# Designing a minibinder for an HTH asnC-type domain-containing protein

Our target was an HTH asnC-type domain-containing protein from the Terrabacteria group.

Target sequence: MMDEIDLQILQTLQKDGRTPFTTIAKQTGVSESTVRARYAGLVDAGIVSTVSIVDPFALGFQAPAIIAINVQSGKVEEVGNAIRKFPEVSYQVMVLGTYDLIVEVFCRDLAHLTRFISTNLQTIPGVTSTHTLMVAKMFKLSYLWSPVYEQAEDENP

Starting binder: MQTFIVEDEDGDRERVERDADTLLYEFAFQVAMDAYDDNGGTAVQYTVYREDNPDERVTVYISSDGSESATWERRQ

The predicted pose of the binder on its target:
């Protein structure tokens, strides 16, 4: 069960993931060791992950792509579990509708992308189609998606 | 040796022989990229499949601005 301190940790780190635990401790009125233990618990529960977001083009990854995948009936979870382990895969969801899985990959170049698709994805038992769209431009590469945290704080009477 | 069927967007077909180790998906991209380069960056679309396995197909599209997309399918 999350409490007020846990929510304050999450809200602070979502705005700036580099915020020191000592700063959060001052803001919450508890010890740094308490903040650290609470954060570790949130990580263990899968509620938060703190990472850097890096522009793949700046690192020479010139072939980002979105891949829509169809899978044999009854095999979507097996296929999804196999795919999520590839280091090229940066984002993956099971969807409802025309496709079963949507996957984002960051590859160095077209040769890397086509080999990854042909040798790693298309060979998974149960995969029946892949529909690949190469990314021309990254407009947003951010997971700051909850203005409700900010609006709730600002609007709290 | 294996034989690929290369079909352009008008449905015209060409038979192309390649080494047995050539991968369908990679070959399809090479066909489309070569045609795009050869005709000065005009949009192209090719469908490629093996002659002995026509149910596994790749369609590659390259737009005039160079954007690339591909569909691979395998029928049951």
């Amino acid at each position: 069960m999350m409490d007020e301190i846990d929510l304050q940790i999450l809200q602070t780190l979502q705005k700036d993931g580099r915020t020191p635990f000592t700063t959060i401790a001052k803001q919450t009125g508890v010890s740094e060791s308490t903040v650290r233990a609470r954060y570790a618990g949130l990580v263990d529960a899968g509620i938060v992950s703190t990472v850097s977001i890096v522009d793949p083009f700046a690192l020479g990854f010139q072939a980002p792509a979105i891949i829509a995948i169809n899978v044999q009936s009854g095999k979507v979870e097996e296929v999804g579990n196999a795919i999520r382990k590839f280091p090229e895969v940066s984002y993956q969801v099971m969807v409802l509708g025309t496709y079963d899985l949507i996957v984002e990959v960051f590859c160095r170049d077209l040769a890397h992308l086509t080999r990854f698709i042909s040798t790693n994805l298309q060979t998974i038992p149960g995969v029946t189609s892949t529909h690949t769209l190469m990314v021309a431009k990254m407009f947003k590469l951010s997971y700051l998606w909850s203005p409700v945290y900010e609006q709730a704080e600002d609007e709290n009477p | 040796m294996q034989t690929f069927i290369v079909e352009d967007e008008d449905g015209d077909r060409e038979r192309v022989e390649r080494d047995a180790d050539t991968l369908l998906y990679e070959f399809a991209f090479q066909v489309a990229m070569d045609a795009y380069d050869d005709n000065g960056g005009t949009a192209v679309q090719y469908t490629v499949y093996r002659e002995d396995n026509p149910d596994e197909r790749v369609t590659v599209y390259i737009s005039s601005d160079g954007s690339e997309s591909a569909t691979w399918e395998r029928r049951q």

Every structure and binding change we'll discuss was predicted by computation, not measured.

## 1. E26L, F29Y and E73L

For the binder's E26L, F29Y and E73L variant, we'd expect much weaker binding than the starting baseline's. In the binder's helix, Glu26 had formed a salt bridge with target Arg115, and Phe29 had rested against target Leu110 and Thr114. Binder Glu73 had only grazed the target. The variant could not be placed reliably, so the cause stayed open.

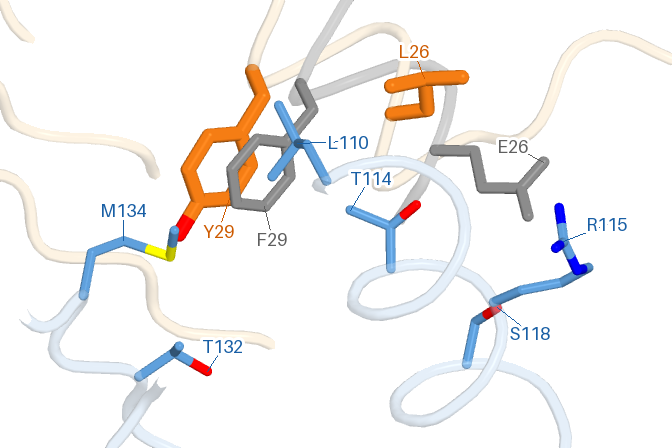
F29Y and E26L near target Leu110, Thr114 and Arg115, with old side chains gray, new ones orange and target residues blue. Dashes in these pictures mark polar contacts in a single prediction; the text follows the consensus of the predictions, so the two can differ.

## 2. F29E and R74H

As far as predicted binding went, F29E with R74H was severely detrimental. Again, no dependable arrangement emerged. A charge beside target Leu110 was plausibly costly, and histidine may have missed the hydrogen bonds from binder Arg74 to the target backbone at Gln122 and Val127.

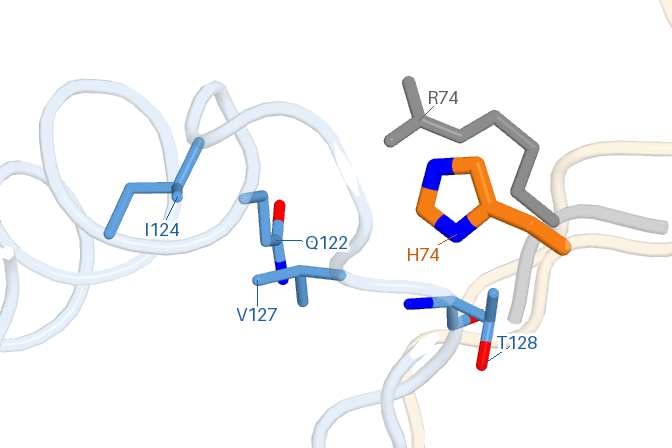
R74H, overlaid on the earlier design's pose, near target Gln122, Val127 and Thr128.

## 3. D12R, E68Y and Q76N

With D12R, E68Y and Q76N, the binder was predicted to bind more readily, and this became the baseline. Binder Tyr68 kept glutamate's backbone hydrogen bond and packing with target Met134 and also reached target Leu110. Meanwhile, binder Glu73 settled against target Ser129. An aromatic ring suits nonpolar neighbors, making E68Y the likeliest contributor, though it was not tested apart from the two substitutions outside the interface.

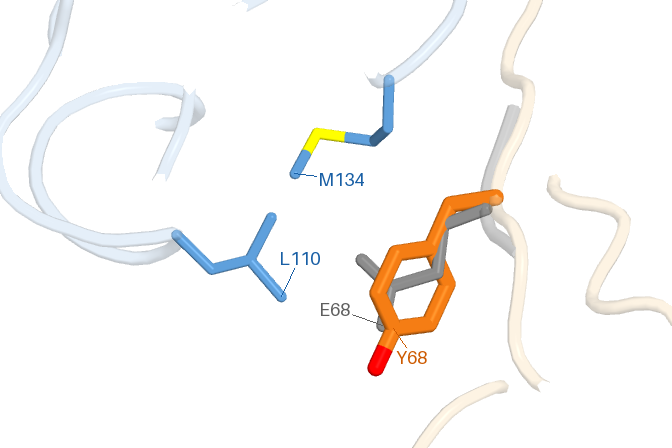
E68Y beside target Leu110 and Met134.

## 4. Y68W, A70M and R74Q

For Y68W, A70M and R74Q, we'd expect weaker binding, so the baseline stayed. Binder Trp68 added target Leu113 and Thr132 to its contacts, while binder Met70 merely kept the backbone bond to Thr132. But binder Gln74 lacked arginine's bonds to target Gln122 and Val127, and binder Met33 left target Leu110. Perhaps those losses outweighed the extra packing.

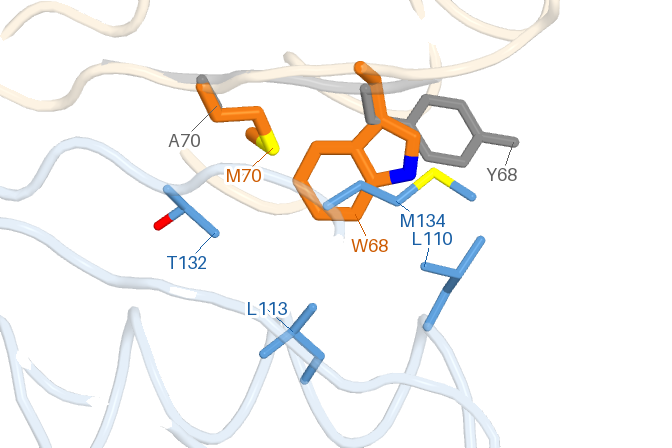
Y68W and A70M with target Leu110, Leu113, Thr132 and Met134.

## 5. Y25L and W72S

For modelled binding, Y25L with W72S was highly detrimental and was dropped. Consider what these rings had covered. Binder Tyr25 had lain across target Thr114, Ile117, Ser118 and Gln122, and binder Trp72 against target Gln122 and Val127 through Thr130. The smaller side chains probably could not fill that space, though the resulting complex was too uncertain to interpret.

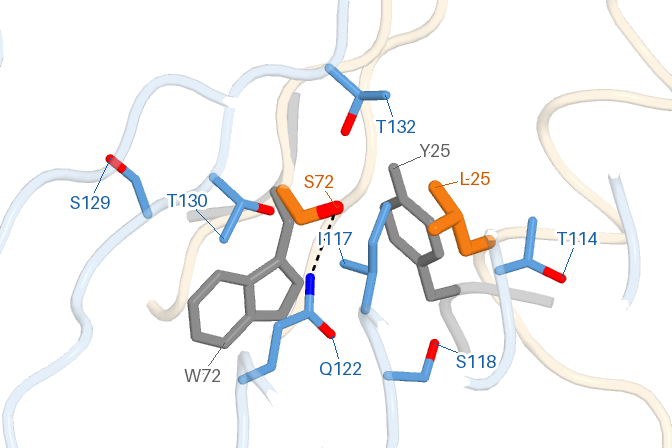
W72S and Y25L near target Thr114, Ile117, Gln122 and Thr130.

## 6. E9Q and D55N

Carrying E9Q and D55N, the binder was predicted to bind about as before, and the baseline stood. Both substitutions removed a negative charge from a binder loop, and neither position held the target before or after.

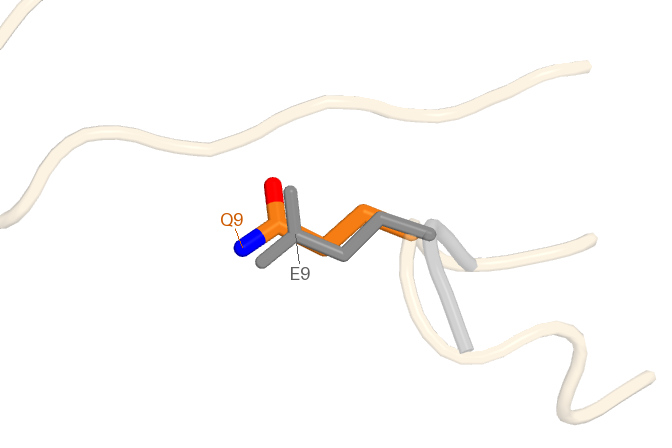
E9Q, with no target residue close enough to draw.

## 7. L23N and S67L

For the L23N and S67L variant, we'd expect stronger binding, and it became the baseline. Binder Ser67 had made no lasting contact, whereas leucine reached target Met134 and Ala136. Binder Leu23 had skimmed target Arg115, Ser118 and Thr119, and asparagine brushed only Ser118. The added nonpolar packing offered a plausible explanation, although the substitutions were never separated.

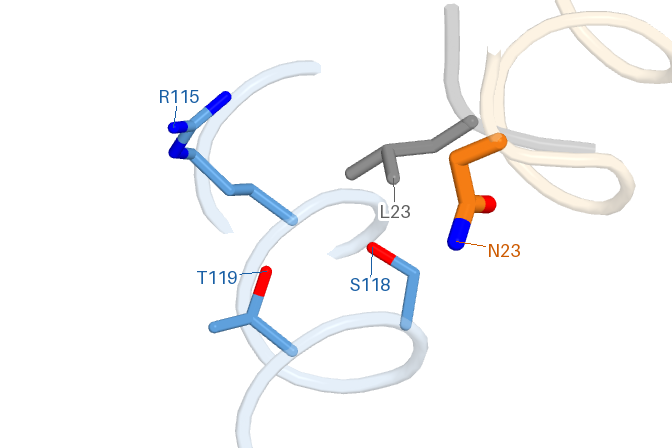
L23N near target Arg115, Ser118 and Thr119.

## 8. F29V and D52S

In terms of computed binding, F29V with D52S was beneficial, and both were carried forward. Binder Val29 touched target Leu110 and Thr114, just as phenylalanine had, and binder position 52 stayed out of the interface. A compact nonpolar side chain may have fitted more comfortably, but the contacts alone did not explain the gain.

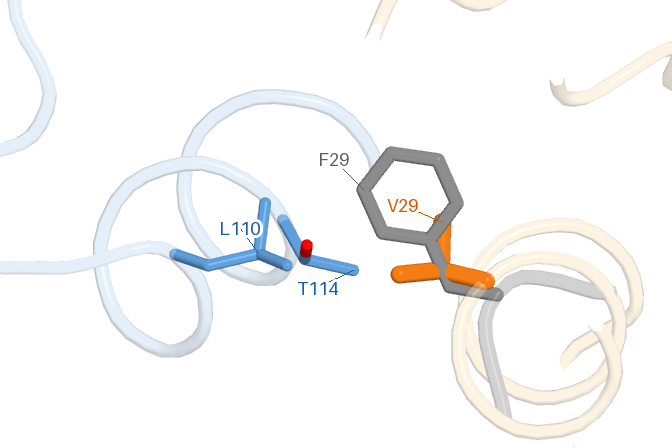
F29V beside target Leu110 and Thr114.

## 9. E26I and D37R

Given E26I and D37R, the binder was predicted to bind far less readily, and neither was kept. In this baseline, binder Glu26 lay against target Thr114 and Ser118 and hydrogen-bonded to the serine. Isoleucine kept only the threonine contact, and binder Tyr68 lost a contact it had acquired with target Thr132. Losing the polar partner for Ser118 may have mattered, though binder Arg37, outside the interface, could have acted indirectly.

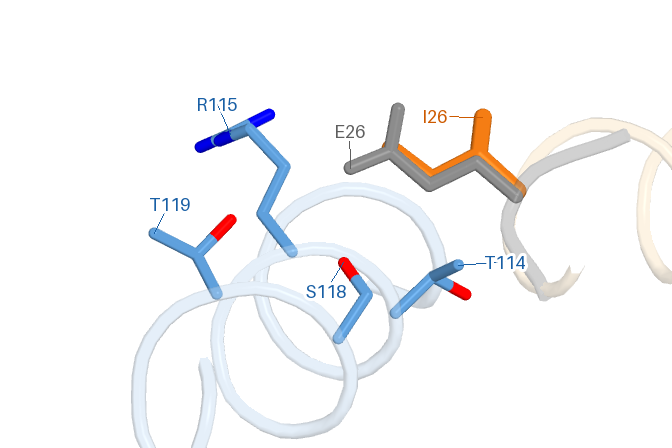
E26I near target Thr114, Arg115 and Ser118.

## 10. V29Q and Y68Q

For V29Q with Y68Q, we'd expect binding weaker than the baseline's, so both were discarded. Binder Gln29 lost target Leu110, and binder Gln68 kept target Leu110 and Met134 but lost Leu113 and Thr132, which tyrosine had by then reached. Polar amides apparently suited this largely hydrophobic patch less well.

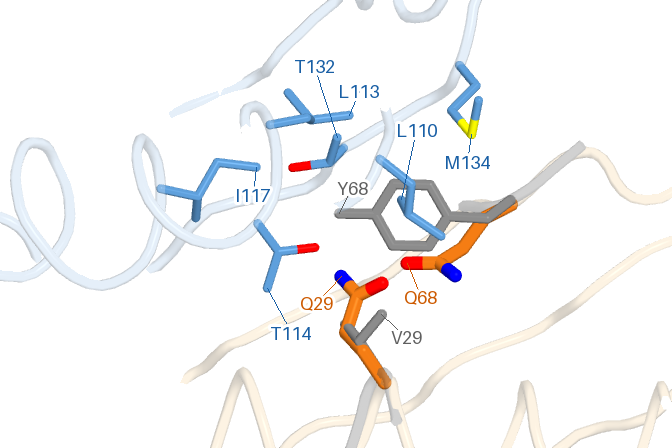
Y68Q and V29Q with target Leu110, Leu113, Thr114, Thr132 and Met134.

## 11. N23Q and W72N

As for predicted binding, N23Q with W72N was strongly detrimental, and the baseline held. Binder Asn72 kept its contact with target Gln122 and backbone bond to Thr130, but lost the ring's packing along the target strand. Notice the neighbors: binder Glu73 left target Ser129, and binder Arg74 lost its backbone bond to target Thr128. Binder position 23 gave up only a glancing contact, leaving tryptophan's removal the likelier cause.

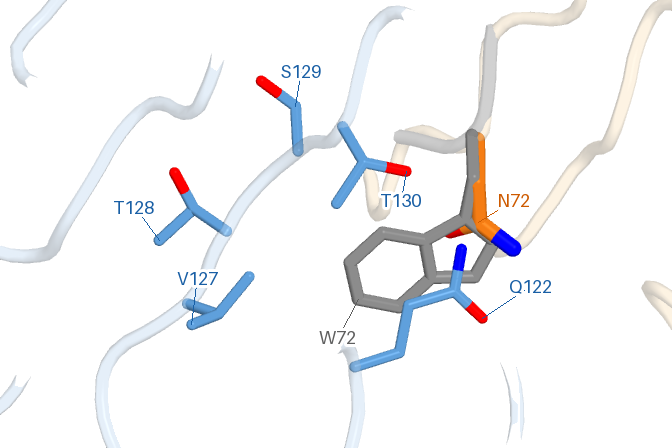
W72N beside target Gln122 and Val127 through Thr130.

## 12. E73D and R74K

With E73D and R74K, the binder was expected to bind much as before, and neither was adopted. Binder Asp73 kept target Ser129 but lost His131. Binder Lys74 lost the hydrogen bond to target Val127, yet kept the backbone bond to target Thr128 and leaned against that residue. Preserving the charges and strand pairing may have been enough.

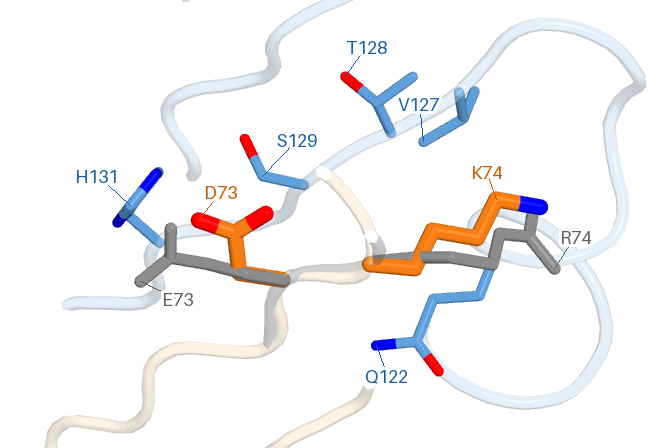
R74K and E73D near target Val127, Thr128, Ser129 and His131.

## 13. Y25S and W72Y

For the Y25S and W72Y variant, we'd expect far weaker binding, so it was set aside. Binder Ser25 traded broad helix packing for a hydrogen bond to target Gln122. Binder Tyr72 kept its backbone bond, but its packing shrank to target Gln122 and Ser129. Even another aromatic covered less than tryptophan, though we cannot divide the blame between the substitutions.

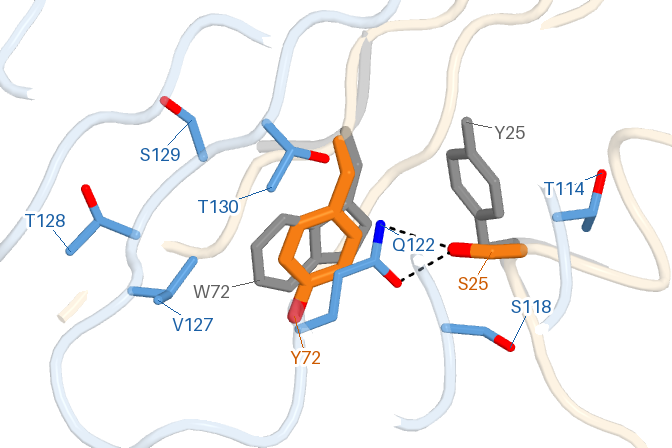
W72Y and Y25S near target Thr114, Ser118, Gln122 and Ser129.

## 14. L67W and W72Q

As far as modelled binding went, L67W with W72Q was very damaging, and the baseline remained. Binder Trp67 touched target Ala136, as leucine had. Binder Gln72 gained a hydrogen bond to target Gln122 but lost the packing along the target strand. A new polar bond seemed a poor exchange for a broad ring.

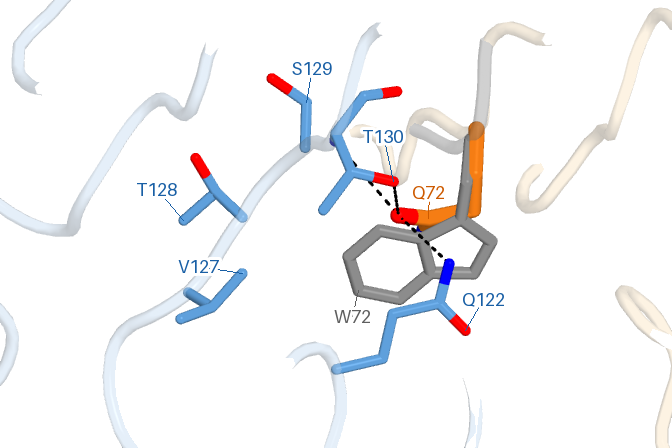
W72Q with target Gln122 and Val127 through Thr130.

## 15. F27Y, D34E and T42R

Bearing F27Y, D34E and T42R, the binder was predicted to bind about as readily as the baseline, which was retained. Binder positions 27 and 34 sat in the helix and 42 in a loop, and none engaged the target consistently with either side chain.

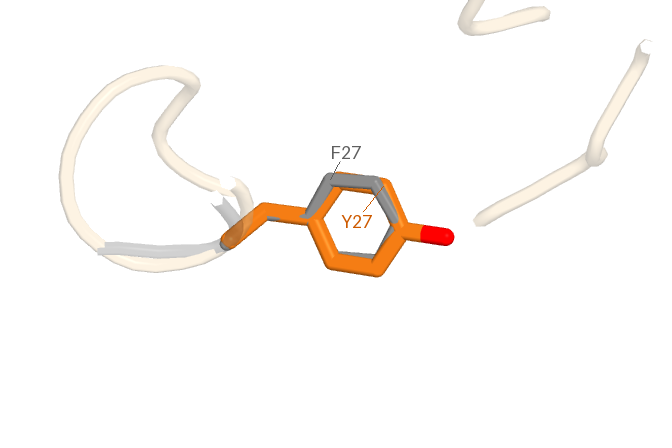
F27Y, with no target residue near enough to show.

## 16. Y25S, E26L and R74Q

For Y25S, E26L and R74Q, we'd expect much weaker binding, and the baseline was kept. Binder Ser25 again offered only a hydrogen bond to target Gln122. Binder Leu26 kept its packing but could not hydrogen-bond to target Ser118, and binder Gln74 lost the bond to target Val127. Binder Val29 also slipped off target Leu110, so the damage may have been shared.

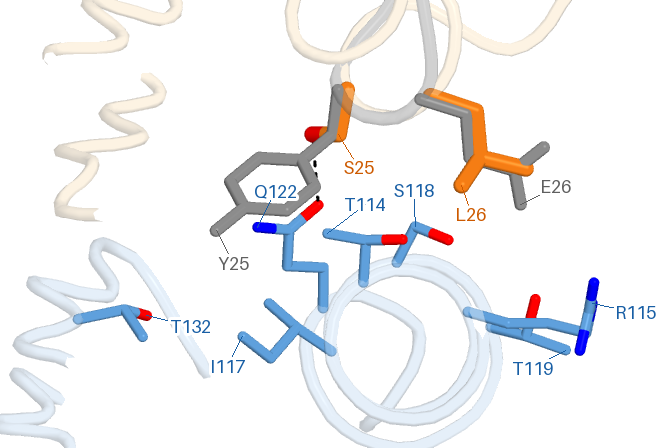
E26L and Y25S near target Thr114, Ile117, Ser118 and Gln122.

## The best design and its lessons

The best design came from variant 8 and was predicted to bind far more strongly than the start. It carried D12R, L23N, F29V, D52S, S67L, E68Y and Q76N.

Final binder: MQTFIVEDEDGRRERVERDADTNLYEFAVQVAMDAYDDNGGTAVQYTVYRESNPDERVTVYISSDGLYSATWERRN

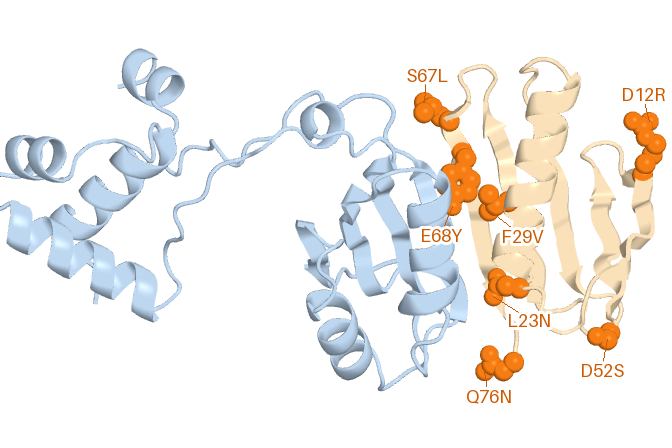
The final complex, with the target pale blue, the binder pale orange and side chains that differ from the start as orange spheres.

So what did this target want? The predictions favored a binder strand paired with the target's, with backbone bonds from binder positions 68, 70, 72 and 74 to target Met134, Thr132, Thr130 and Thr128, respectively. They also favored large aromatics: binder Tyr25 across the target helix, and binder Trp72 between target Gln122 and the strand.

Around target Leu110, Met134 and Ala136, the preferred binder offered nonpolar surface, with a compact Val29, an unchanged Met33, an aliphatic Leu67 and an aromatic Tyr68. Near target Ser118, it kept the hydrogen-bonding Glu26. Binder position 74 tolerated lysine in place of arginine, and variants confined to positions outside the interface made little difference.

Because substitutions always came in groups, these preferences remain inferences. With that caution, the predictions argued against shrinking the binder's rings at 25 or 72, making 26 nonpolar, or putting charged or amide side chains at 29 or 68.